Computational mutants of a minibinder against a death-on-curing family protein

The target was a bacterial death-on-curing family protein; the sequence shown may be one domain of it.

Target sequence: MMPLQSYGGEDLYPTIIDKAARLAFGLINNHPFIDGNKRIGTHAMLVFLALNDVELSYGDDELIDVIMSVAAGETNEKALRAWISSH

Starting binder sequence: MSEAFKKAREELKGLSKDEIIEVIKEKAIEKGYSEEFISNLVNTLELIYEVKEDTKGSLSPYLAVLLYKNVLKGGVEIRSEEEILEKVKELD

Predicted complex (target, then binder):
């Protein structure tokens, strides 16, 4: 696990994870693209995390399953955040 | 970078967040998108800029341009995270 930078007494890692979940959840469920909202939301989330030095570890099916569950309304934003945090 | 993406980027270049949202919203109205779609589009643009301070490089600006291209052309294609990462770095 990469060490997190700390400033002002708060860890950046929880904030980054919160924002990653918000970005993915919003793109997938606000449906702002005509098509590809799941794919674009997933890739934008992964790029956001990578740019902030967070790499997730998951099997191919694990990522697909959680994203499909979010799109189906079966996984809320908080649960998506928990999934991101644990992987 | 596609010609449509370059045109969309040029039209948003130098605009503030609020100006970008207004430009994209006005174009979506002009193109006849539903009120629900336009509301969701605006909410998404606000979300994209809410995370901007933690978006190293140009991810938030890239996503805004991508949303604008989607409004203009009625669709976009993204094939991989590597593609997004490359384009984000190009905008810097």
């Amino acid at each position: 696990m990469m060490p997190l930078q700390s400033y002002g007494g708060e860890d950046l890692y929880p904030t980054i994870i919160d924002k990653a979940a918000r970005l993915a959840f919003g793109l997938i469920n606000n449906h702002p693209f005509i098509d590809g909202n799941k794919r674009i939301g997933t890739h934008a989330m992964l790029v956001f995390l990578a740019l902030n030095d967070v790499e997730l570890s998951y099997g191919d099916d694990e990522l697909i399953d959680v994203i499909m569950s979010v799109a189906a309304g079966e996984t809320n934003e908080k649960a998506l955040r928990a999934w991101i945090s644990s992987h | 970078m596609s010609e449509a993406f370059k045109k969309a980027r040029e039209e948003l270049k130098g605009l503030s967040k609020d100006e970008i949202i207004e430009v994209i919203k006005e174009k979506a109205i002009e193109k006849g998108y539903s009120e629900e779609f336009i509301s969701n589009l605006v909410n998404t643009l606000e979300l994209i800029y809410e995370v901007k301070e933690d978006t190293k490089g140009s991810l938030s600006p890239y996503l805004a341009v991508l949303l604008y291209k989607n409004v203009l052309k009625g669709g976009v294609e993204i094939r991989s995270e590597e593609e997004i990462l490359e384009k984000v770095k190009e905008l810097d």

Structures and outcomes alike were computed: each result is a modelled change in binding, not one observed in an experiment.

Mutant 1. L41N + E50A + D54N + K56F was compared with the starting design, which served as the first reference. It was predicted to be strongly damaging, and the reference was kept. In the reference, Glu50 and Asp54 on binder helix 3 formed salt bridges with the target's Arg22 and Lys19. The side chain of Lys56, in the following loop, hydrogen-bonded to the backbone of target Leu51 and paired with target Asp53, while Leu41 made only slight contact with target Pro32. The mutant could not be placed reliably, so its new contacts are unknown. A likely factor is lost charge, since neither Ala50 nor Asn54 can form a salt bridge.

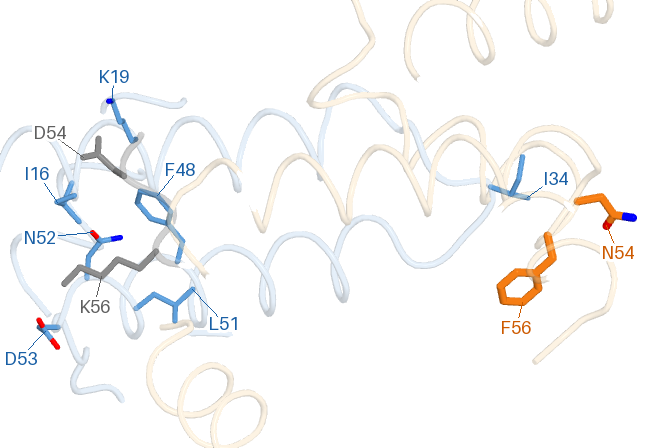
Close-up of D54N and K56F laid onto the earlier design's pose, near target Lys19, Phe48, Leu51 and Asp53, with the old side chains gray, the new ones orange and the target's residues blue. Each close-up shows one of several predicted models, with close polar atoms joined by dashes; the text follows the consensus of the predictions, so the two can differ.

Mutant 2. V65I + V88L was superior to the reference by the score, by a plain margin, and became the new reference. Residue 65, on helix 4, had no steady target contact before or after. On helix 5, Val88 had grazed target Leu51; Leu88 grazed both Val47 and Leu51. Elsewhere, the Thr55 side chain gained a hydrogen bond to the backbone of target Leu51 and Ile78 reached target His43, but Asp54 lost its contact and salt bridge with target Lys19. The larger nonpolar side chain at 88 may have helped, though the two mutations were not separated.

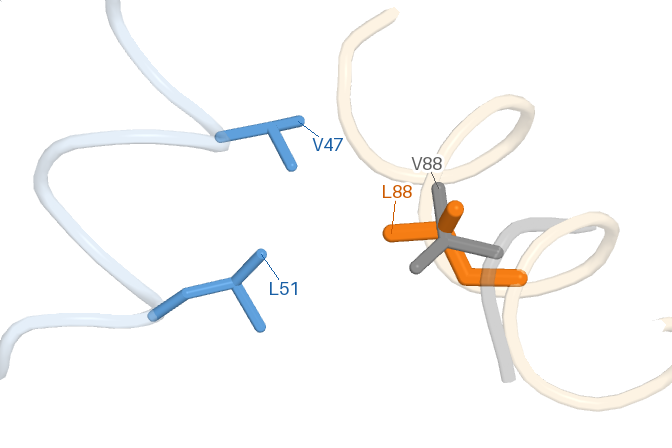
Close-up of V88L with target Val47 and Leu51.

Mutant 3. L47F + R79H was predicted to be severely damaging, so the reference stood. Leu47, on helix 3, had rested against the target's Arg22 and Gly26. Arg79, in the loop before helix 5, had used its backbone to hydrogen-bond with target His43. The mutant's arrangement was too uncertain to read. Phenylalanine is bulkier than leucine and may have been too large for the space beside Gly26, but R79H was also present.

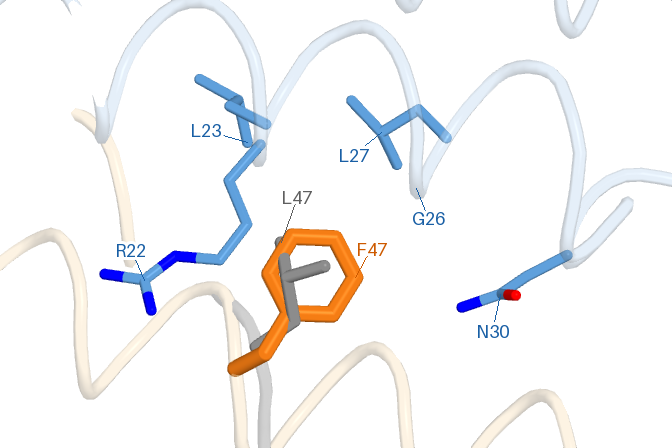
Close-up of L47F with target Arg22, Leu23, Gly26, Leu27 and Asn30.

Mutant 4. E11K + T44S + L66I + R79Y was far inferior by the score, and was not carried forward. Several contacts nevertheless survived: Ser44 kept threonine's hydrogen bond to target Asn30 and its contact with Pro32, and the backbone of Tyr79 still bonded to target His43. Residue 11 touched nothing steadily in either design. On helix 4, Leu66 had lain firmly against target Phe33, whereas Ile66 made only slight contact with Phe33 and Ile40. Phe37, Ile48 and Asp54 gained contacts with target Phe33, Leu27 and Lys19, while Glu53 lost its salt bridge with Lys19, and Thr55 and Asn70 lost bonds to the backbones of Leu51 and Ile34. The weaker contact at 66 may have contributed, but the contacts do not account for so large a drop.

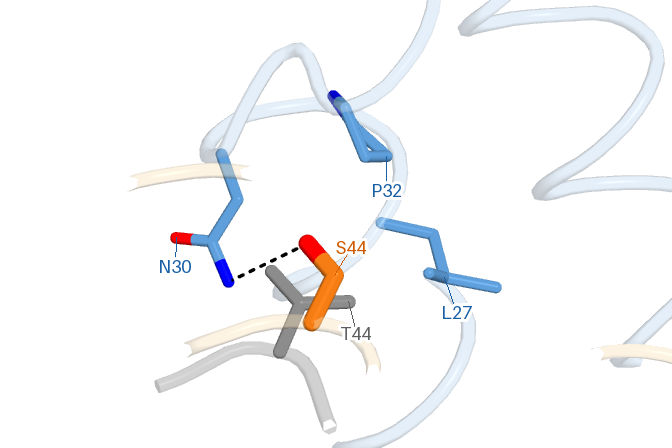
Close-up of T44S with target Leu27, Asn30 and Pro32.

Mutant 5. E53D + N70D + I84L + L88Q was predicted to be heavily damaging, leaving the reference unchanged. Glu53 had formed a salt bridge with target Lys19, and the Asn70 side chain had hydrogen-bonded to the backbones of target Pro32 and Ile34 while resting on Phe33. On helix 5, Ile84 had lain against target His43 and Val47, with Leu88 nearby. No dependable model of the altered contacts was obtained. Polar Gln88 may have suited the nonpolar Val47 and Leu51 less well than leucine did, though any of the four mutations could have contributed.

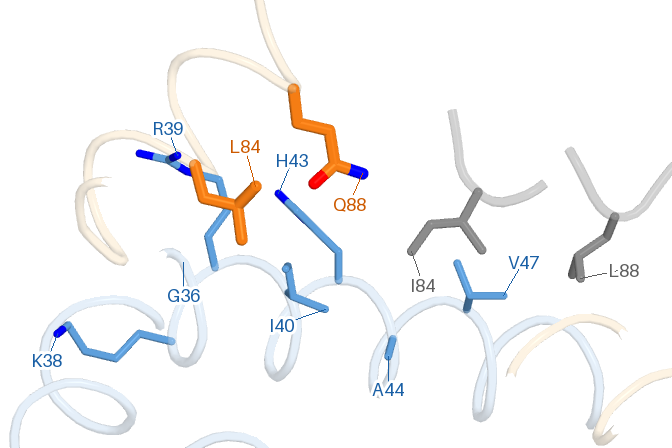
Close-up of I84L and L88Q laid onto the earlier design's pose, near target Ile40, His43, Ala44 and Val47.

Mutant 6. F37M + N43Q + L59H + S80A was much inferior to the reference, which was retained. Phe37 had rested on target Pro32, and Leu59, on helix 4, on target Phe48. Asn43 and Ser80 had made only marginal contact with target Asn30 and His43. The new contacts could not be resolved. One plausible cause is that histidine is more polar than leucine and less suited to the greasy face of Phe48.

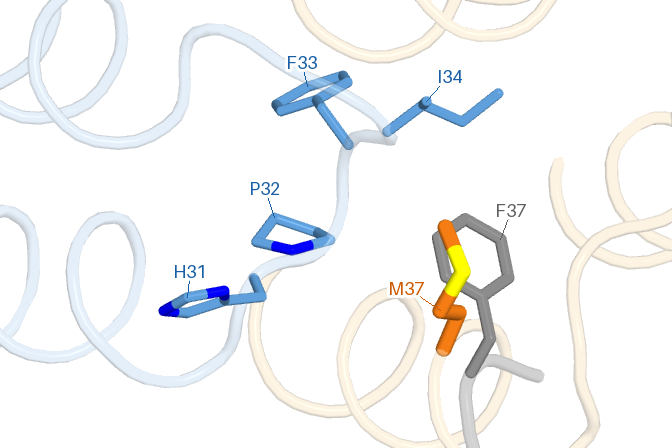
Close-up of F37M with target His31, Pro32, Phe33 and Ile34.

Mutant 7. F37K + L66W + N70S + L85K was predicted to be very damaging and was set aside. In the reference, Phe37 lay on target Pro32, Leu66 on Phe33, and Leu85, on helix 5, on Val47. Asn70 bonded through its side chain to the backbones of target Pro32 and Ile34. The mutant's binding position was not predicted with confidence. The two lysines probably placed charge where nonpolar side chains had met Pro32 and Val47, but the separate effects remain unknown.

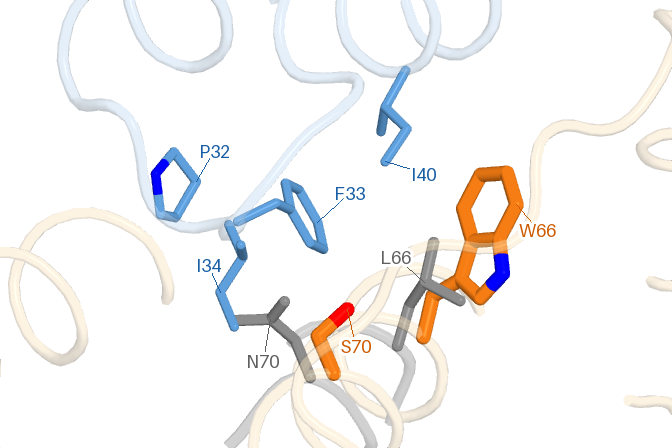
Close-up of L66W and N70S with target Pro32, Phe33, Ile34 and Ile40.

Mutant 8. I48P + D54Y fell far below the reference by the score, and the reference did not change. Both positions lie on helix 3, where Ile48 had brushed target Leu23 and Asp54 had rested on target Phe48. The mutant gave no trustworthy view of either new side chain. Proline fits poorly inside a helix, so I48P may have disturbed the helix itself; D54Y was not tested apart from it.

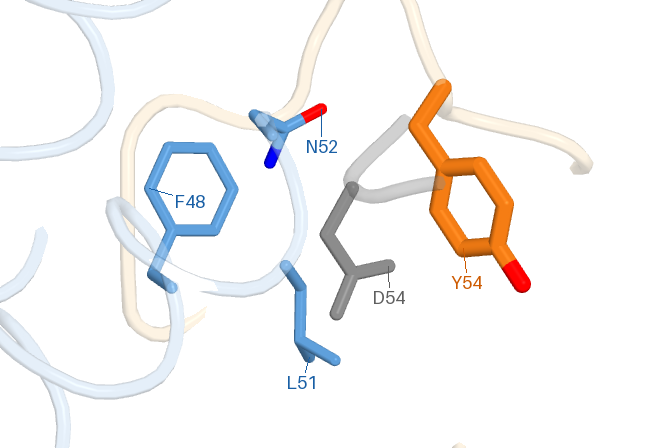
Close-up of D54Y laid onto the earlier design's pose, near target Phe48, Leu51 and Asn52.

Mutant 9. D54W + T55N + L67I + S80N was predicted to be strongly damaging, and the earlier reference was kept. The binder shifted on the target. Trp54 kept Asp54's contact with target Phe48 and added Lys19 and Leu23. Asn55, however, lost threonine's contact and hydrogen bond with Leu51, and Ile67 gave up Pro32 and Phe33 for a slight touch on Ile40. Asn80 lost a slight contact with His43. Also lost were the Glu53 salt bridge with target Lys19, the Asn70 bond to the Ile34 backbone and the Glu81 bond to His43. The large aromatic side chain's added contacts apparently did not offset these losses.

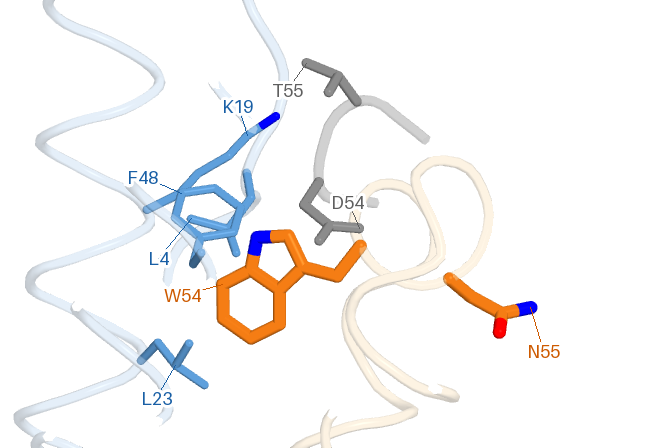
Close-up of D54W and T55N, with the old binder laid onto the new pose, near target Leu4, Lys19, Leu23 and Phe48.

Mutant 10. E53K + I65V + L72S + E81K was greatly inferior by the score and was discarded. Glu53 had paired with target Lys19, while Glu81, on helix 5, had hydrogen-bonded to target His43 and rested against Leu46 and Val47. Residues 65 and 72 had no steady target contacts. The mutant's own contacts could not be assigned. Lys53 would carry the same charge as Lys19, so repulsion is a reasonable inference, although E81K changed a second contacting residue.

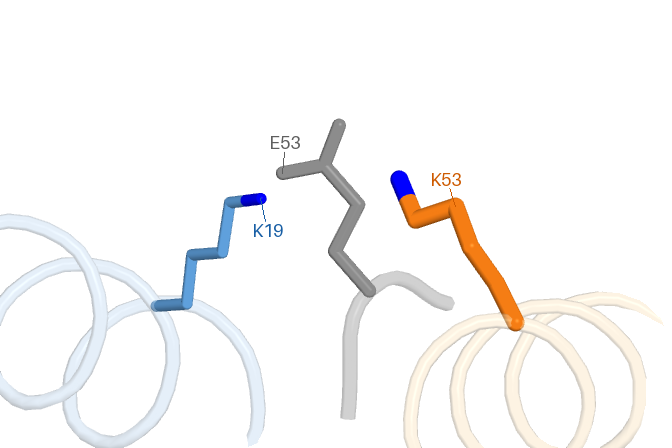
Close-up of E53K laid onto the earlier design's pose, near target Lys19.

Mutant 11. L47Y + N70W was predicted to be highly damaging, and the reference remained in place. Leu47 had lain on target Arg22 and Gly26; the Asn70 side chain had bonded to the backbones of Pro32 and Ile34 and covered Phe33. No reliable placement was available for the replacements. Tyrosine, like phenylalanine at the same position, is bulkier than leucine and may not have fitted beside Gly26, but the large change at 70 could equally have mattered.

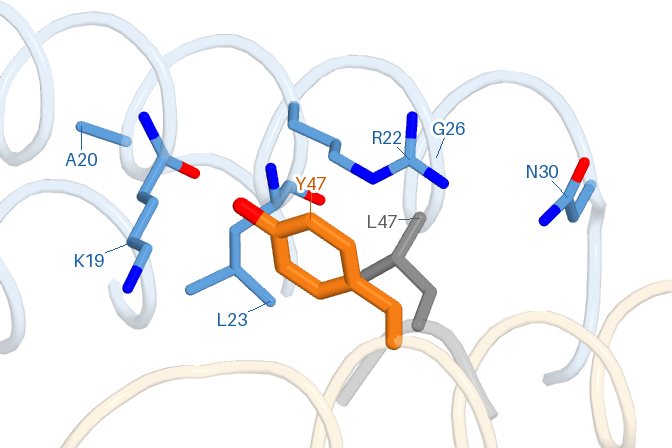
Close-up of L47Y laid onto the earlier design's pose, near target Lys19, Arg22, Leu23, Gly26 and Asn30.

Mutant 12. T44E + L88N was far worse by the score than the reference, which was retained. Thr44 had combined a hydrogen bond to target Asn30 with contact on Pro32. Leu88 had lightly touched Val47 and Leu51. The model did not settle on a credible arrangement for the mutant. Glu44 is larger than threonine and charged, which may have suited the Pro32 surface poorly; Asn88 also removed a nonpolar side chain.

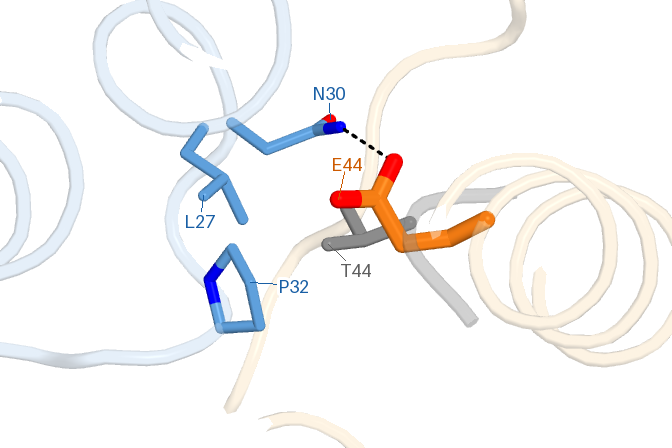
Close-up of T44E with target Leu27, Asn30 and Pro32.

Mutant 13. F37Y + D54E was predicted to be tolerated, scoring about the same as the reference, and was not carried forward. Tyr37 kept the contact with target Pro32 and added a side-chain hydrogen bond to its backbone. Glu54 kept Phe48, reached Ile16 and Lys19, formed a salt bridge with Lys19 and bonded through its own backbone to Asn52. Val51 and Thr55 also gained contact with Phe48, though Thr55 lost its bond to the Leu51 backbone. Keeping an aromatic ring at 37 and a negative charge at 54 may explain the tolerance, but the added contacts brought no predicted gain.

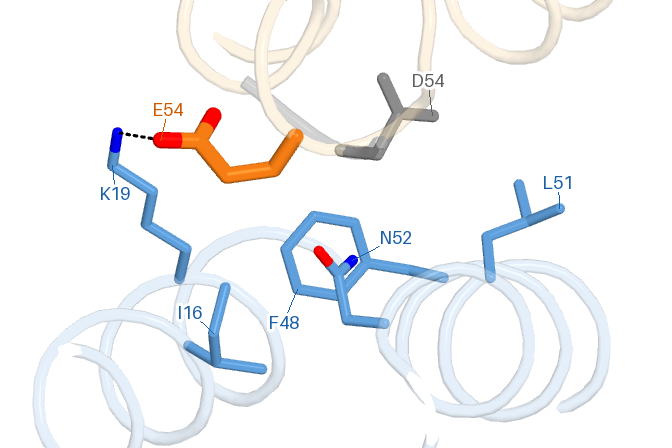
Close-up of D54E with target Ile16, Lys19, Phe48, Leu51 and Asn52.

Mutant 14. R9K + E46D + G74V + I84D was predicted to be severely damaging and left the reference as it was. Residues 9 and 46 had no steady target contacts, and loop residue Gly74 had only grazed target Ile34. Ile84 had rested on His43 and Val47. The modelled interface was too uncertain to describe. Asp84 would have put a charge against nonpolar Val47, a likely but unisolated cause.

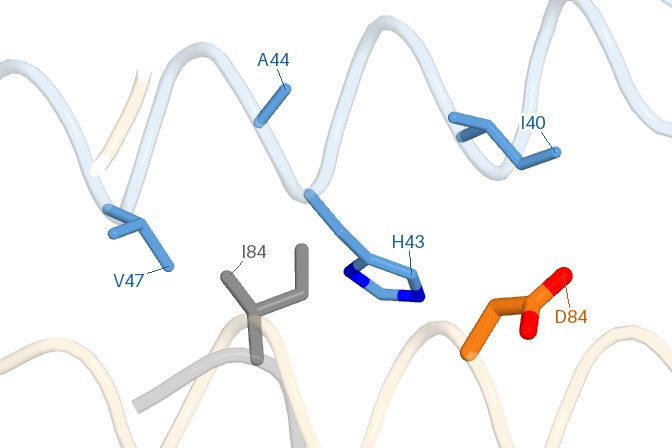
Close-up of I84D laid onto the earlier design's pose, near target Ile40, His43, Ala44 and Val47.

Mutant 15. F37P + L63K + L67A + I78M was much inferior by the score, and none of its mutations was adopted. Phe37 and Leu67 had covered target Pro32, with Leu67 also on Phe33. Leu63 had lain against Ala44, and loop residue Ile78 against Ile40 and His43. How these contacts changed could not be determined. Alanine is much smaller than leucine and would cover less of Pro32 and Phe33, which may have contributed alongside the other three changes.

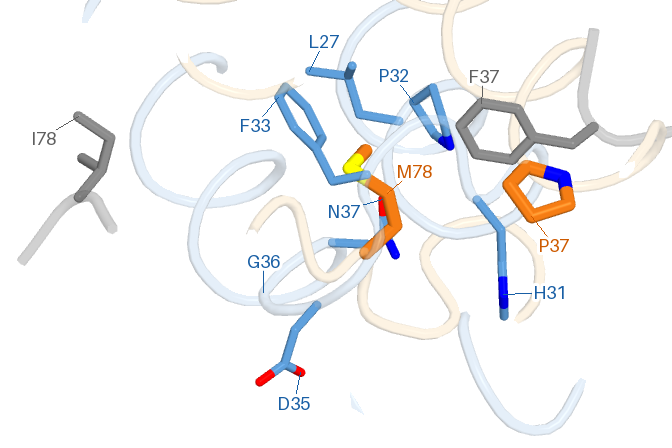
Close-up of F37P and I78M laid onto the earlier design's pose, near target Leu27, Pro32, Phe33 and Asp35.

Mutant 16. S80L + I84V was predicted to be strongly damaging, so the reference was kept. The binder again shifted. Leu80 rested more fully on target His43 than Ser80 had, but Val84 kept only His43 and lost Val47. Thr44, Val51 and Asp54 gained contacts with Leu27, Phe48 and Ile16. Against these, Glu53 lost its salt bridge with Lys19, Thr55 its bond to the Leu51 backbone and Glu81 its bond to His43. Valine's smaller side chain may explain the lost contact with Val47, though not the full size of the drop.

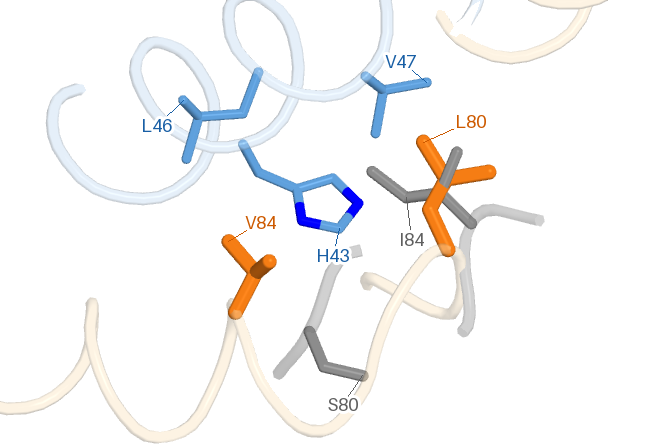
Close-up of S80L and I84V, with the old binder laid onto the new pose, near target His43, Leu46 and Val47.

Mutant 17. K7E + S39N + K69E + L72S was superior by the score, by a plain margin, and became the new reference. None of the four residues, spread over helices 1, 3 and 4, had a steady target contact before or after. Elsewhere, Tyr33, Val51 and Asp54 gained contacts with target Ile34, Phe48 and Ile16. Glu53 lost its salt bridge with Lys19, Thr55 its bond to the Leu51 backbone and Ile78 its contact with His43. These mixed changes do not explain the improvement, and no single mutation can be credited.

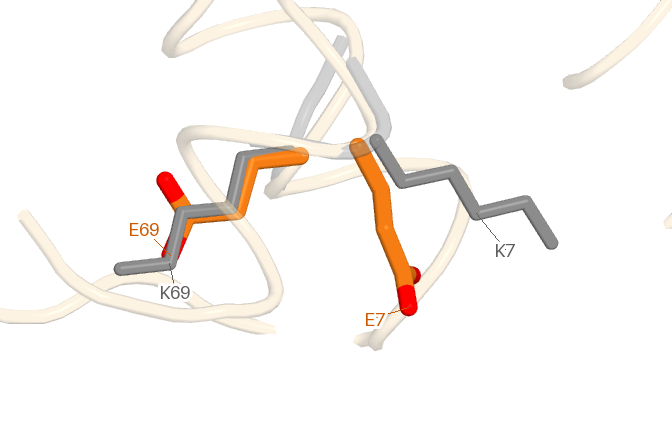
Close-up of K7E and K69E, with the old binder laid onto the new pose and no target residue close enough to be drawn.

Mutant 18. N40Y + E50S + L67E + N70D was predicted to be severely damaging compared with the new reference, which was retained. Asn40 had rested on target Asn30, Glu50 had paired with Arg22, and Leu67 had covered Pro32 and Phe33. The Asn70 side chain had bonded to the backbones of Pro32 and Ile34. The mutant could not be positioned with confidence. Glu67 would have set a charge against the nonpolar Pro32 and Phe33, one probable cause among several.

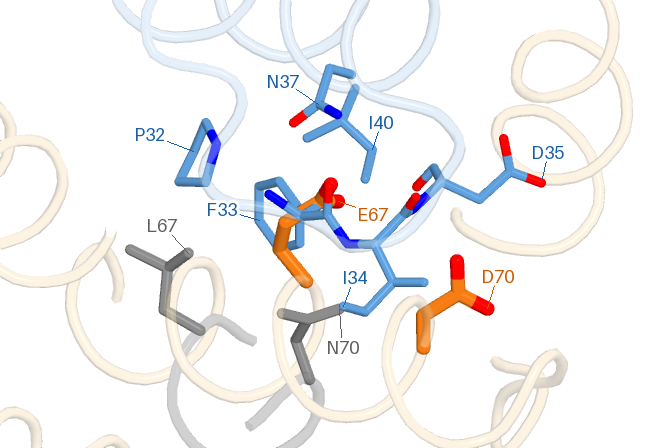
Close-up of L67E and N70D laid onto the earlier design's pose, near target Pro32, Phe33, Ile34 and Ile40.

Mutant 19. D54E + L59E was far inferior by the score, and the reference was unchanged. The binder shifted. Glu54 preserved the salt bridge with target Lys19 but lost Asp54's contacts with Ile16 and Phe48 and its backbone bond to Asn52. Leu59 had lain on Val47 and Phe48; Glu59 had no steady contact. Lys56 gained a backbone bond to Asn52 and a salt bridge with Asp53, while Leu47 lost Leu23 and Gly26, and Ile78 lost Arg39. A charged Glu59 was probably ill suited to the nonpolar surface. D54E had been tolerated alongside F37Y, which points towards L59E without proving it.

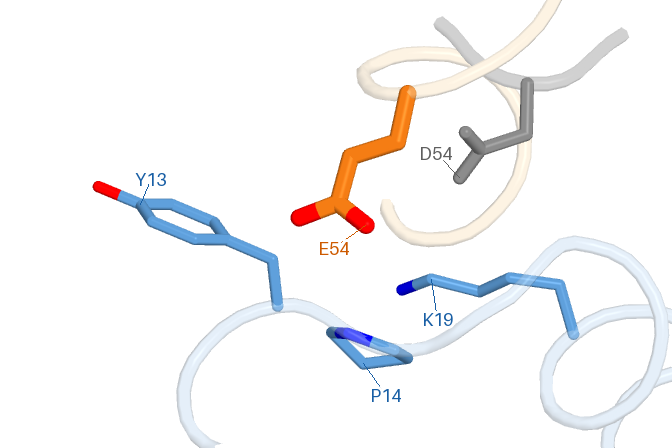
Close-up of D54E, with the old binder laid onto the new pose, near target Tyr13, Pro14 and Lys19.

The best design overall was mutant 17, which combined V65I + V88L with K7E + S39N + K69E + L72S. It was predicted to be far superior to the starting design.

Final binder sequence: MSEAFKEAREELKGLSKDEIIEVIKEKAIEKGYSEEFINNLVNTLELIYEVKEDTKGSLSPYLAILLYENVSKGGVEIRSEEEILEKLKELD

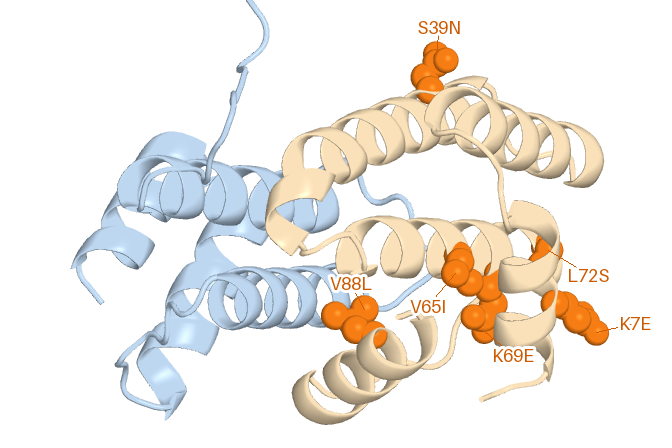
The whole final complex, with the target pale blue, the binder pale orange and the side chains that differ from the start as orange spheres.

Taken together, the predictions favored a binder that kept a nonpolar core on this target. Leu59, Leu63, Leu66, Leu67, Ile84 and Leu85 covered target Pro32, Phe33, His43, Ala44, Val47 and Phe48, and every mutant that altered one of them scored far worse. Charged replacements there are best avoided, and even similar nonpolar ones, such as L66I, L67I and I84V, appeared only in damaging combinations. At 47, leucine was favored over the bulkier phenylalanine and tyrosine. At 37, an aromatic side chain was favored: tyrosine was tolerated, whereas methionine, lysine and proline appeared only in poor mutants.

Polar positions called for more specific side chains. Asn70 bonded to the backbones of target Pro32 and Ile34, and no mutant replacing it did well. Acidic residues at 50, 53 and 54 suited target Arg22 and Lys19, although the salt bridges of Glu53 and Asp54 with Lys19 came and went even in improved designs. At 88, leucine was present in both improvements, while glutamine and asparagine occurred only in damaging sets.

Both improvements left the main contact residues unchanged and altered positions with little or no target contact. Such positions therefore appear the safer places to explore. Because every mutant combined at least two mutations, these preferences remain predictions about combinations, not proven effects of single residues.